Q: What chemical problem does this site pose?

A: The target is a TubC N-terminal docking domain-containing protein from Bacillaceae. The site mixes aromatic rings and glutamates on its strands with largely polar loops, so a nanobody must cover greasy surface while accommodating charges and backbone groups. All structures and effects on binding here come from computation, and none has been measured.

Q: These are the sequences, each numbered sequentially rather than by an antibody scheme.

Target: MICSILRQVEQYGSVLSKEGDRLKVENPGALPDLLKQQIRLHKPKLLEYFSLEEQARNSGWLVYPYGECFEKHVALYSYVFIFAEQNDTYTVWRGTWHDNSHPSKEKIIVEMVDLKTALQRAENYVKWFQK

Starting nanobody: QVQLQESGGGLVQAGGSLRLSCAASGRTLSSYTTGWFRQAPGKEREFVAAVLRYVPKTYNADSVKGRFTISRDNAKNTVSLQMNSLKPEDTAVYYCAATRSLRLTLENVEYWGQGTQVTVSS

A model of the two together, with the target as the first chain:
Amino acid sequence: MICSILRQVEQYGSVLSKEGDRLKVENPGALPDLLKQQIRLHKPKLLEYFSLEEQARNSGWLVYPYGECFEKHVALYSYVFIFAEQNDTYTVWRGTWHDNSHPSKEKIIVEMVDLKTALQRAENYVKWFQK
Amino acid sequence: QVQLQESGGGLVQAGGSLRLSCAASGRTLSSYTTGWFRQAPGKEREFVAAVLRYVPKTYNADSVKGRFTISRDNAKNTVSLQMNSLKPEDTAVYYCAATRSLRLTLENVEYWGQGTQVTVSS
Repeated sequence: MICSILRQVEQYGSVLSKEGDRLKVENPGALPDLLKQQIRLHKPKLLEYFSLEEQARNSGWLVYPYGECFEKHVALYSYVFIFAEQNDTYTVWRGTWHDNSHPSKEKIIVEMVDLKTALQRAENYVKWFQK
Repeated sequence: QVQLQESGGGLVQAGGSLRLSCAASGRTLSSYTTGWFRQAPGKEREFVAAVLRYVPKTYNADSVKGRFTISRDNAKNTVSLQMNSLKPEDTAVYYCAATRSLRLTLENVEYWGQGTQVTVSS
């Protein structure tokens, strides 16, 4: 739902962002009424998402478009990813690639949790891994 | 709905190369873990290779490791399989497959292509 809203806003040539405790829509006249209604309906979740996105960026995560993936390079060949799933849930996993054909190690850290939990579990894993 | 269309199959001599392509319509493949399965006559369909959703990380079946390379072109909305050092044992129908799951398995495939024949002669 969050990723879908963010994608649709960009498809209509607009930008959705957080400004303090409020959502800001650039060029709101470009958006269909149904999309505007979805933004209003999900305002608390969108604000939470933007807050968590900002926290992730400040902690060194690369954030992919529409919040679909968060990536952190944790060792020379090792990465931790947070993948958006359906229903506003996220999966955290780690992989190690010495070449592009097959990972030498991989692990699912947690599946199908909210973004706040995913970030917490991912950061705990990274802290452990880099200890 | 996503529709997947394979191309690039054919007849090739052992030791040769082929490049398979899978084009998608309807939805962007970047949000799907996408890859290839193959089925030889009289055998079960087996995993070959996949590229993960969003990120350019891949994995291959052991039988093709070092010989096959999978890649995704987000601009063309395609996934390709470069097959080198082909062996008669690689003869099969190759199917493009996509899932929203992290891993591509027979049980979690959401969309299948119709298949393309690869024949490797000795």

Each trial is compared with the template, the best design up to that point. What does R53→W/L102→F, in the binder's CDR2 and CDR3, do?

A: The variant is predicted to bind far more weakly. In the template, R53 lies against target F83, hydrogen-bonds to the A84 backbone and forms a salt bridge with E85, while binder L102 touches target F83 and W93. The variant has no reliable pose. Lost charge pairing or crowding could be responsible, but the two replacements cannot be separated.

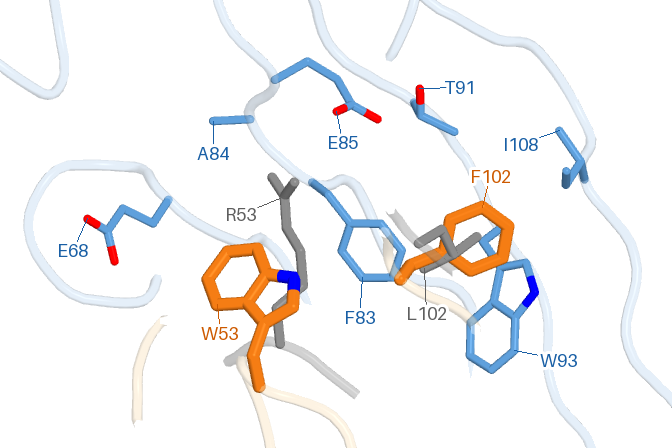
Binder R53→W/L102→F near target F83, A84, E85 and W93, with old side chains gray, new ones orange and target residues blue. Throughout, dashed lines are the polar contacts of just the one model drawn; the discussion ignores those that don't recur across predictions.

Q: What about V55→I in CDR2?

A: Predicted affinity falls. Binder V55 nestles against target Y64, F81 and F83. Isoleucine leaves the pose uncertain, suggesting that this aromatic patch has little room for another carbon.

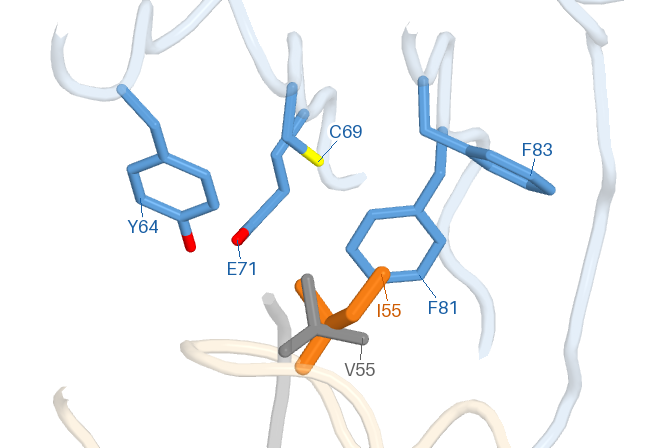
Binder V55→I beside target Y64, F81 and F83.

Q: And T58→P/Y59→N, further along CDR2?

A: Predicted affinity is essentially unchanged, and the template stays. Binder P58 keeps the backbone hydrogen bond to target W97, trading threonine's bond to the N100 backbone for packing against target N100 and S101. Binder N59 touches target P103, as tyrosine does.

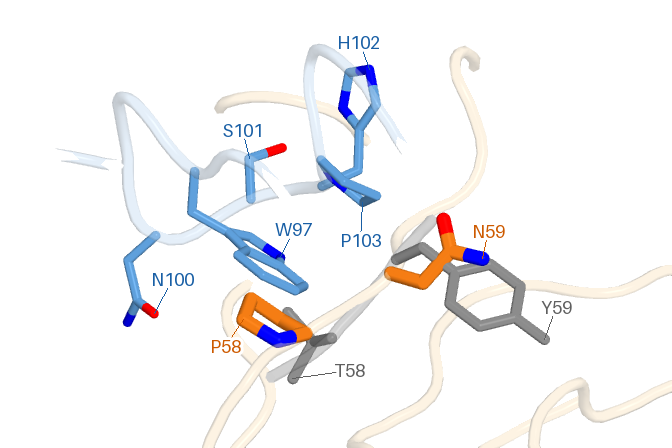
Binder T58→P/Y59→N with target W97, N100, S101 and P103.

Q: How does K57→R in CDR2 fare?

A: It is predicted to bind far more tightly and becomes the template. Both side chains rest on target Y79 and W97, but the pose shifts. Binder F47 gains target H102, binder L52 moves from target W93 to F81, and binder Y54 takes over R53's hydrogen bond to the target's A84 backbone. Binder T58 loses its bond to target W97. Arginine's flat, charged end may suit the aromatic rings and encourage this new seating.

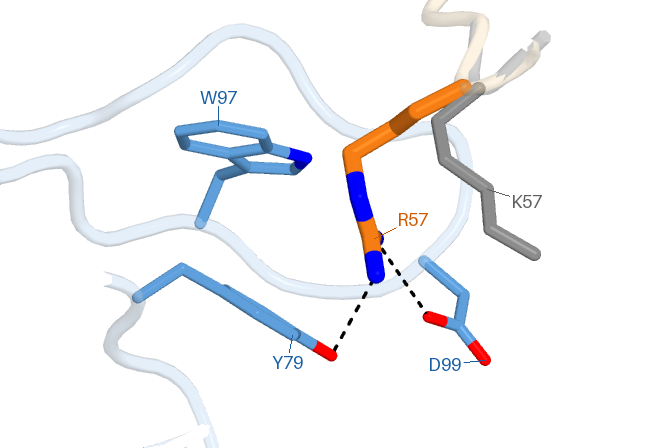
Binder K57→R near target Y79 and W97, with the old binder laid onto the new pose.

Q: What happens with Y59→I in CDR2?

A: The calculation strongly disfavors it. Binder Y59 now spreads across the target loop from N100 to P103, and isoleucine yields no dependable pose. Since asparagine is tolerated in the earlier pair, a ring may not be essential; isoleucine's branched, nonpolar shape may be the difficulty.

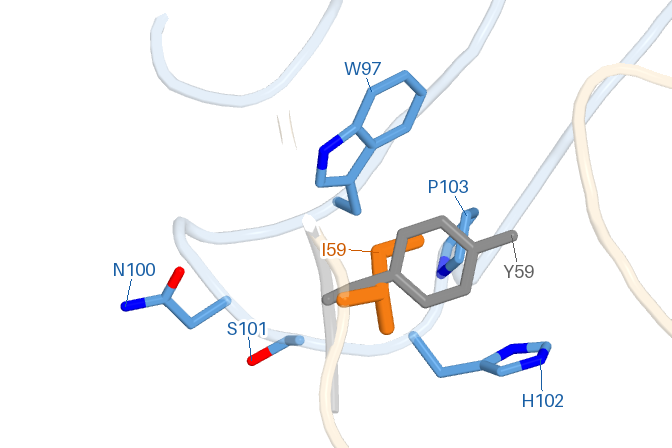
Binder Y59→I beside target N100 through P103, with the variant laid onto the earlier design's pose.

Q: And P56→D/R57→K in CDR2?

A: Predicted affinity drops sharply. Binder P56 rests on target Y64, whereas aspartate only grazes target N100. Binder K57 keeps target Y79 and W97 and adds F81 and a hydrogen bond to N100, but the pose shifts, reversing the contact changes that come with arginine. Restoring lysine could explain much of the loss, so aspartate's share is unknown.

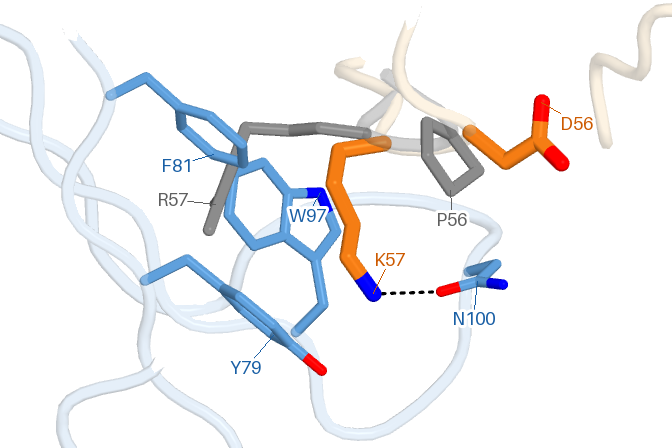
Binder P56→D/R57→K near target Y79, F81, W97 and N100, with the old binder laid onto the new pose.

Q: What comes of Y32→F/L106→V, in CDR1 and CDR3?

A: This pair is predicted to bind better and is carried forward. Neither binder position touches the target steadily, before or after. Binder R53 regains its hydrogen bond to the target's A84 backbone, which hints at an indirect effect on loop shape, but the contacts identify no cause.

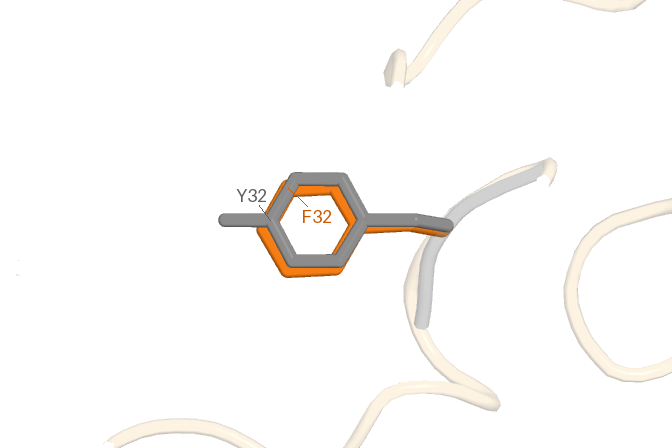
Binder Y32→F, with no target residue close enough to be drawn.

Q: What does R53→Y in CDR2 do?

A: Predicted binding is much worse, and no convincing pose emerges. Tyrosine could in principle cover target F83, but it cannot form a salt bridge with E85 and may be poorly shaped to reach the A84 backbone. This single replacement points to the value of arginine's polar end.

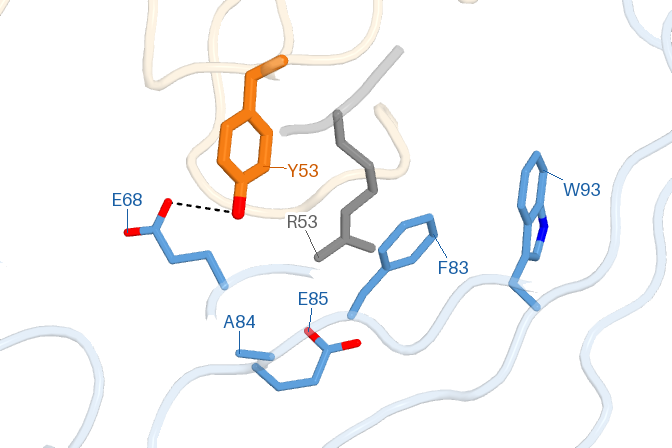
Binder R53→Y near target F83, A84 and E85.

Q: How about R57→V in CDR2?

A: Predicted affinity decreases. In this template, binder R57 forms a salt bridge with target E71 besides lying on Y79 and W97. Valine keeps only W97, and binder R53 loses its bond to the target's A84 backbone. Reach and charge probably both count, though lysine's showing suggests that arginine's shape matters too.

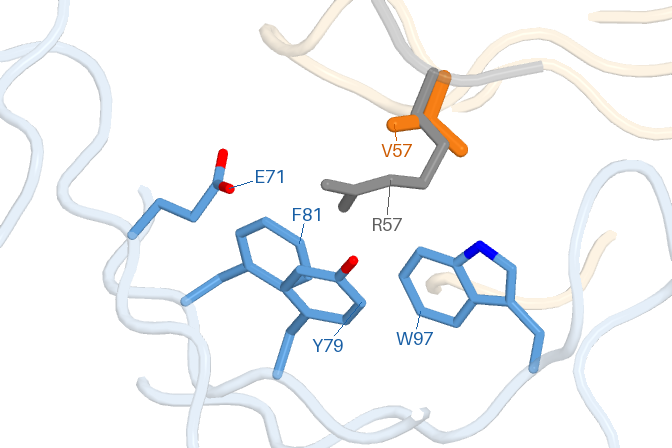
Binder R57→V with target E71, Y79 and W97.

Q: And R103→S/E110→L in CDR3?

A: The calculation favors the pair, which joins the template. Binder R103 touches target H102, P103 and E106, hydrogen-bonding to all three. Serine gives up H102 and the bond to P103, but still touches P103, keeps its backbone bond to E106 and adds a side-chain bond there. A small hydroxyl may fit this spot more neatly. Binder position 110 makes no steady contact either way, yet its contribution cannot be excluded.

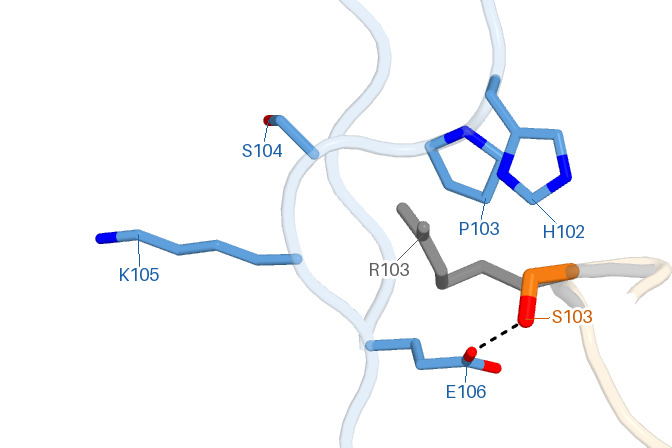
Binder R103→S beside target H102, P103 and E106.

Q: What follows from L104→D/T105→S in CDR3?

A: The variant is predicted to bind much more weakly. Binder L104 hydrogen-bonds through its backbone to target H102; aspartate instead touches and bonds to it through its side chain. Binder position 105 loses its faint contact with that histidine. Binder S101 also leaves target W93, and binder S103 leaves target P103, suggesting that the pair unsettles the loop.

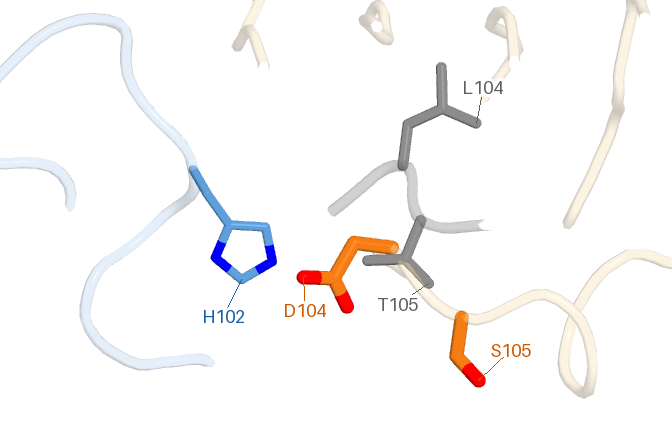
Binder L104→D/T105→S near target H102.

Q: And R53→I/S103→Q, in CDR2 and CDR3?

A: Predicted affinity falls steeply, with no trustworthy pose. Isoleucine cannot reproduce binder R53's polar contacts with target A84 and E85, and glutamine may overshoot the short hydrogen bond from binder S103 to target E106. Either could be at fault.

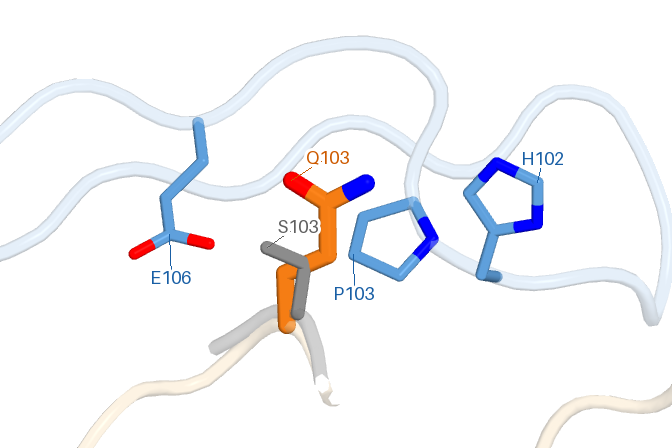
Binder S103→Q with target H102, P103 and E106.

Q: What does L102→N in CDR3 do?

A: It is predicted to bind far worse. Binder L102 touches target F83, W93, W97 and E106, with a backbone hydrogen bond to E106. Asparagine retains only F83 and W93. Binder L52 loses target W97, and both CDR2 bonds to the target's A84 backbone vanish, despite new framework contacts with target D99 and H102. A polar amide seems ill suited to these aromatic surroundings.

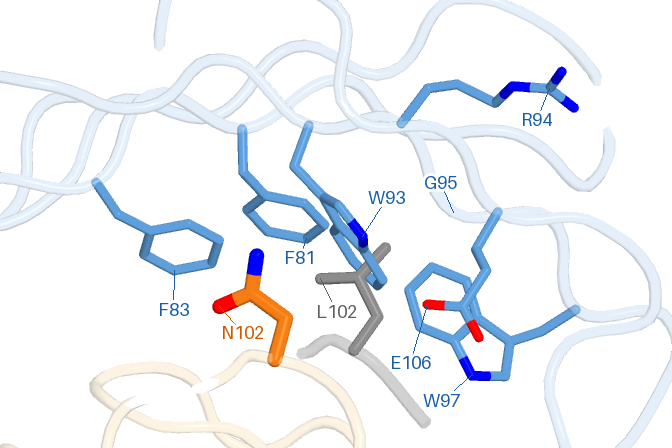
Binder L102→N among target F83, W93, W97 and E106.

Q: How does S101→N/L102→I in CDR3 compare?

A: Predicted affinity holds about level, so the template is retained. Binder I102 keeps the three aromatic contacts and the backbone bond to target E106, and adds target F81 and P103. Binder N101 stays on target W93 and gains a hydrogen bond to E106, while binder R57 swaps a bond to target Y79 for a salt bridge with E71. Another aliphatic residue thus appears acceptable at 102, though the extra contacts bring no clear gain.

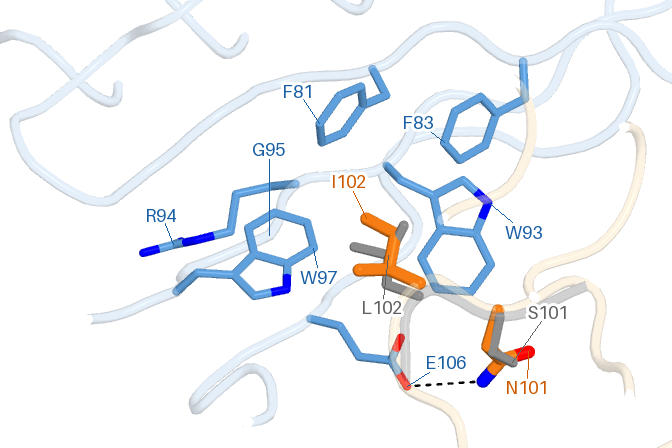
Binder S101→N/L102→I near target F81, F83, W93, W97 and E106.

Q: And L52→I/R53→K in CDR2?

A: The calculation disfavors them. Binder position 52 keeps target W97 but loses F81, which binder L102 picks up. Binder K53 touches target F83 without reaching A84 or E85, and binder Y54 also loses its bond to A84. Positive charge alone apparently does not preserve this network, although isoleucine may share the blame.

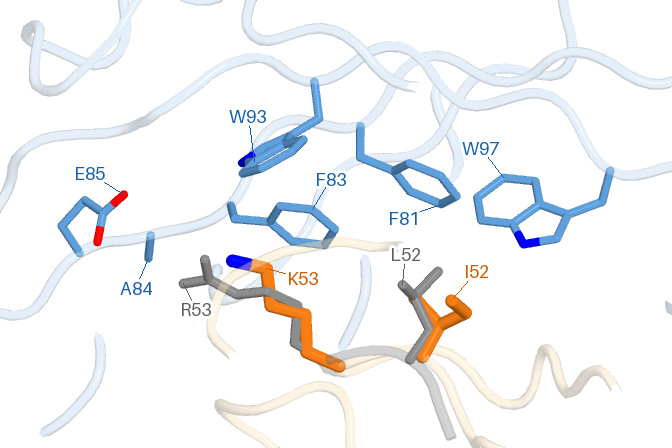
Binder L52→I/R53→K with target F81, F83, A84, E85 and W97.

Q: Which design is best overall?

A: The one carrying Y32→F/K57→R/R103→S/L106→V/E110→L. It is predicted to bind far more tightly than the starting nanobody, with a confidently modelled interface.

Its sequence is: QVQLQESGGGLVQAGGSLRLSCAASGRTLSSFTTGWFRQAPGKEREFVAAVLRYVPRTYNADSVKGRFTISRDNAKNTVSLQMNSLKPEDTAVYYCAATRSLSLTVENVLYWGQGTQVTVSS

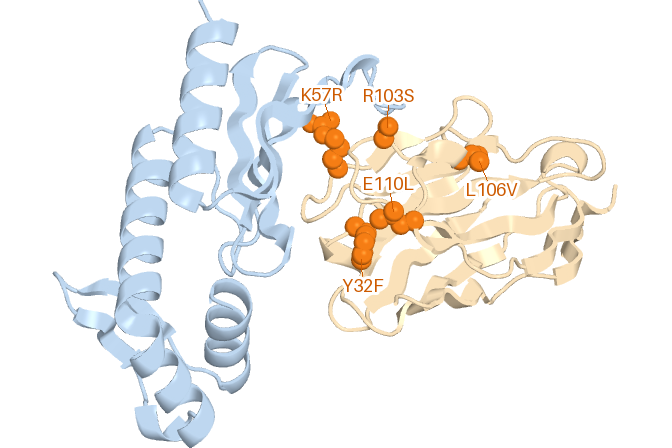
The final complex, with the target pale blue, the binder pale orange and side chains that differ from the start as orange spheres.

Q: What does this target want from a binder?

A: The predictions favor nonpolar side chains of closely matched size on the target's aromatic face: binder L52 on F81 and W97, V55 on Y64 and F81, and leucine or isoleucine at 102 among F83, W93 and W97. Around them, they favor arginine at binder 53 for target A84 and E85, and at 57 for target Y79, W97 and sometimes E71. Binder Y54 adds ring packing and a bond to the target's A84 backbone, while binder Y59 covers the target loop around H102. In CDR3, binder positions 102 to 104 make backbone hydrogen bonds to target E106 and H102, and serine at 103 is favored as part of a pair.

The predictions argue against giving up either arginine, even for lysine, and against isoleucine at binder 55 or 59 or a polar amide at 102. Aspartate at binder 56 or 104 also calls for caution, although each appears only alongside another replacement.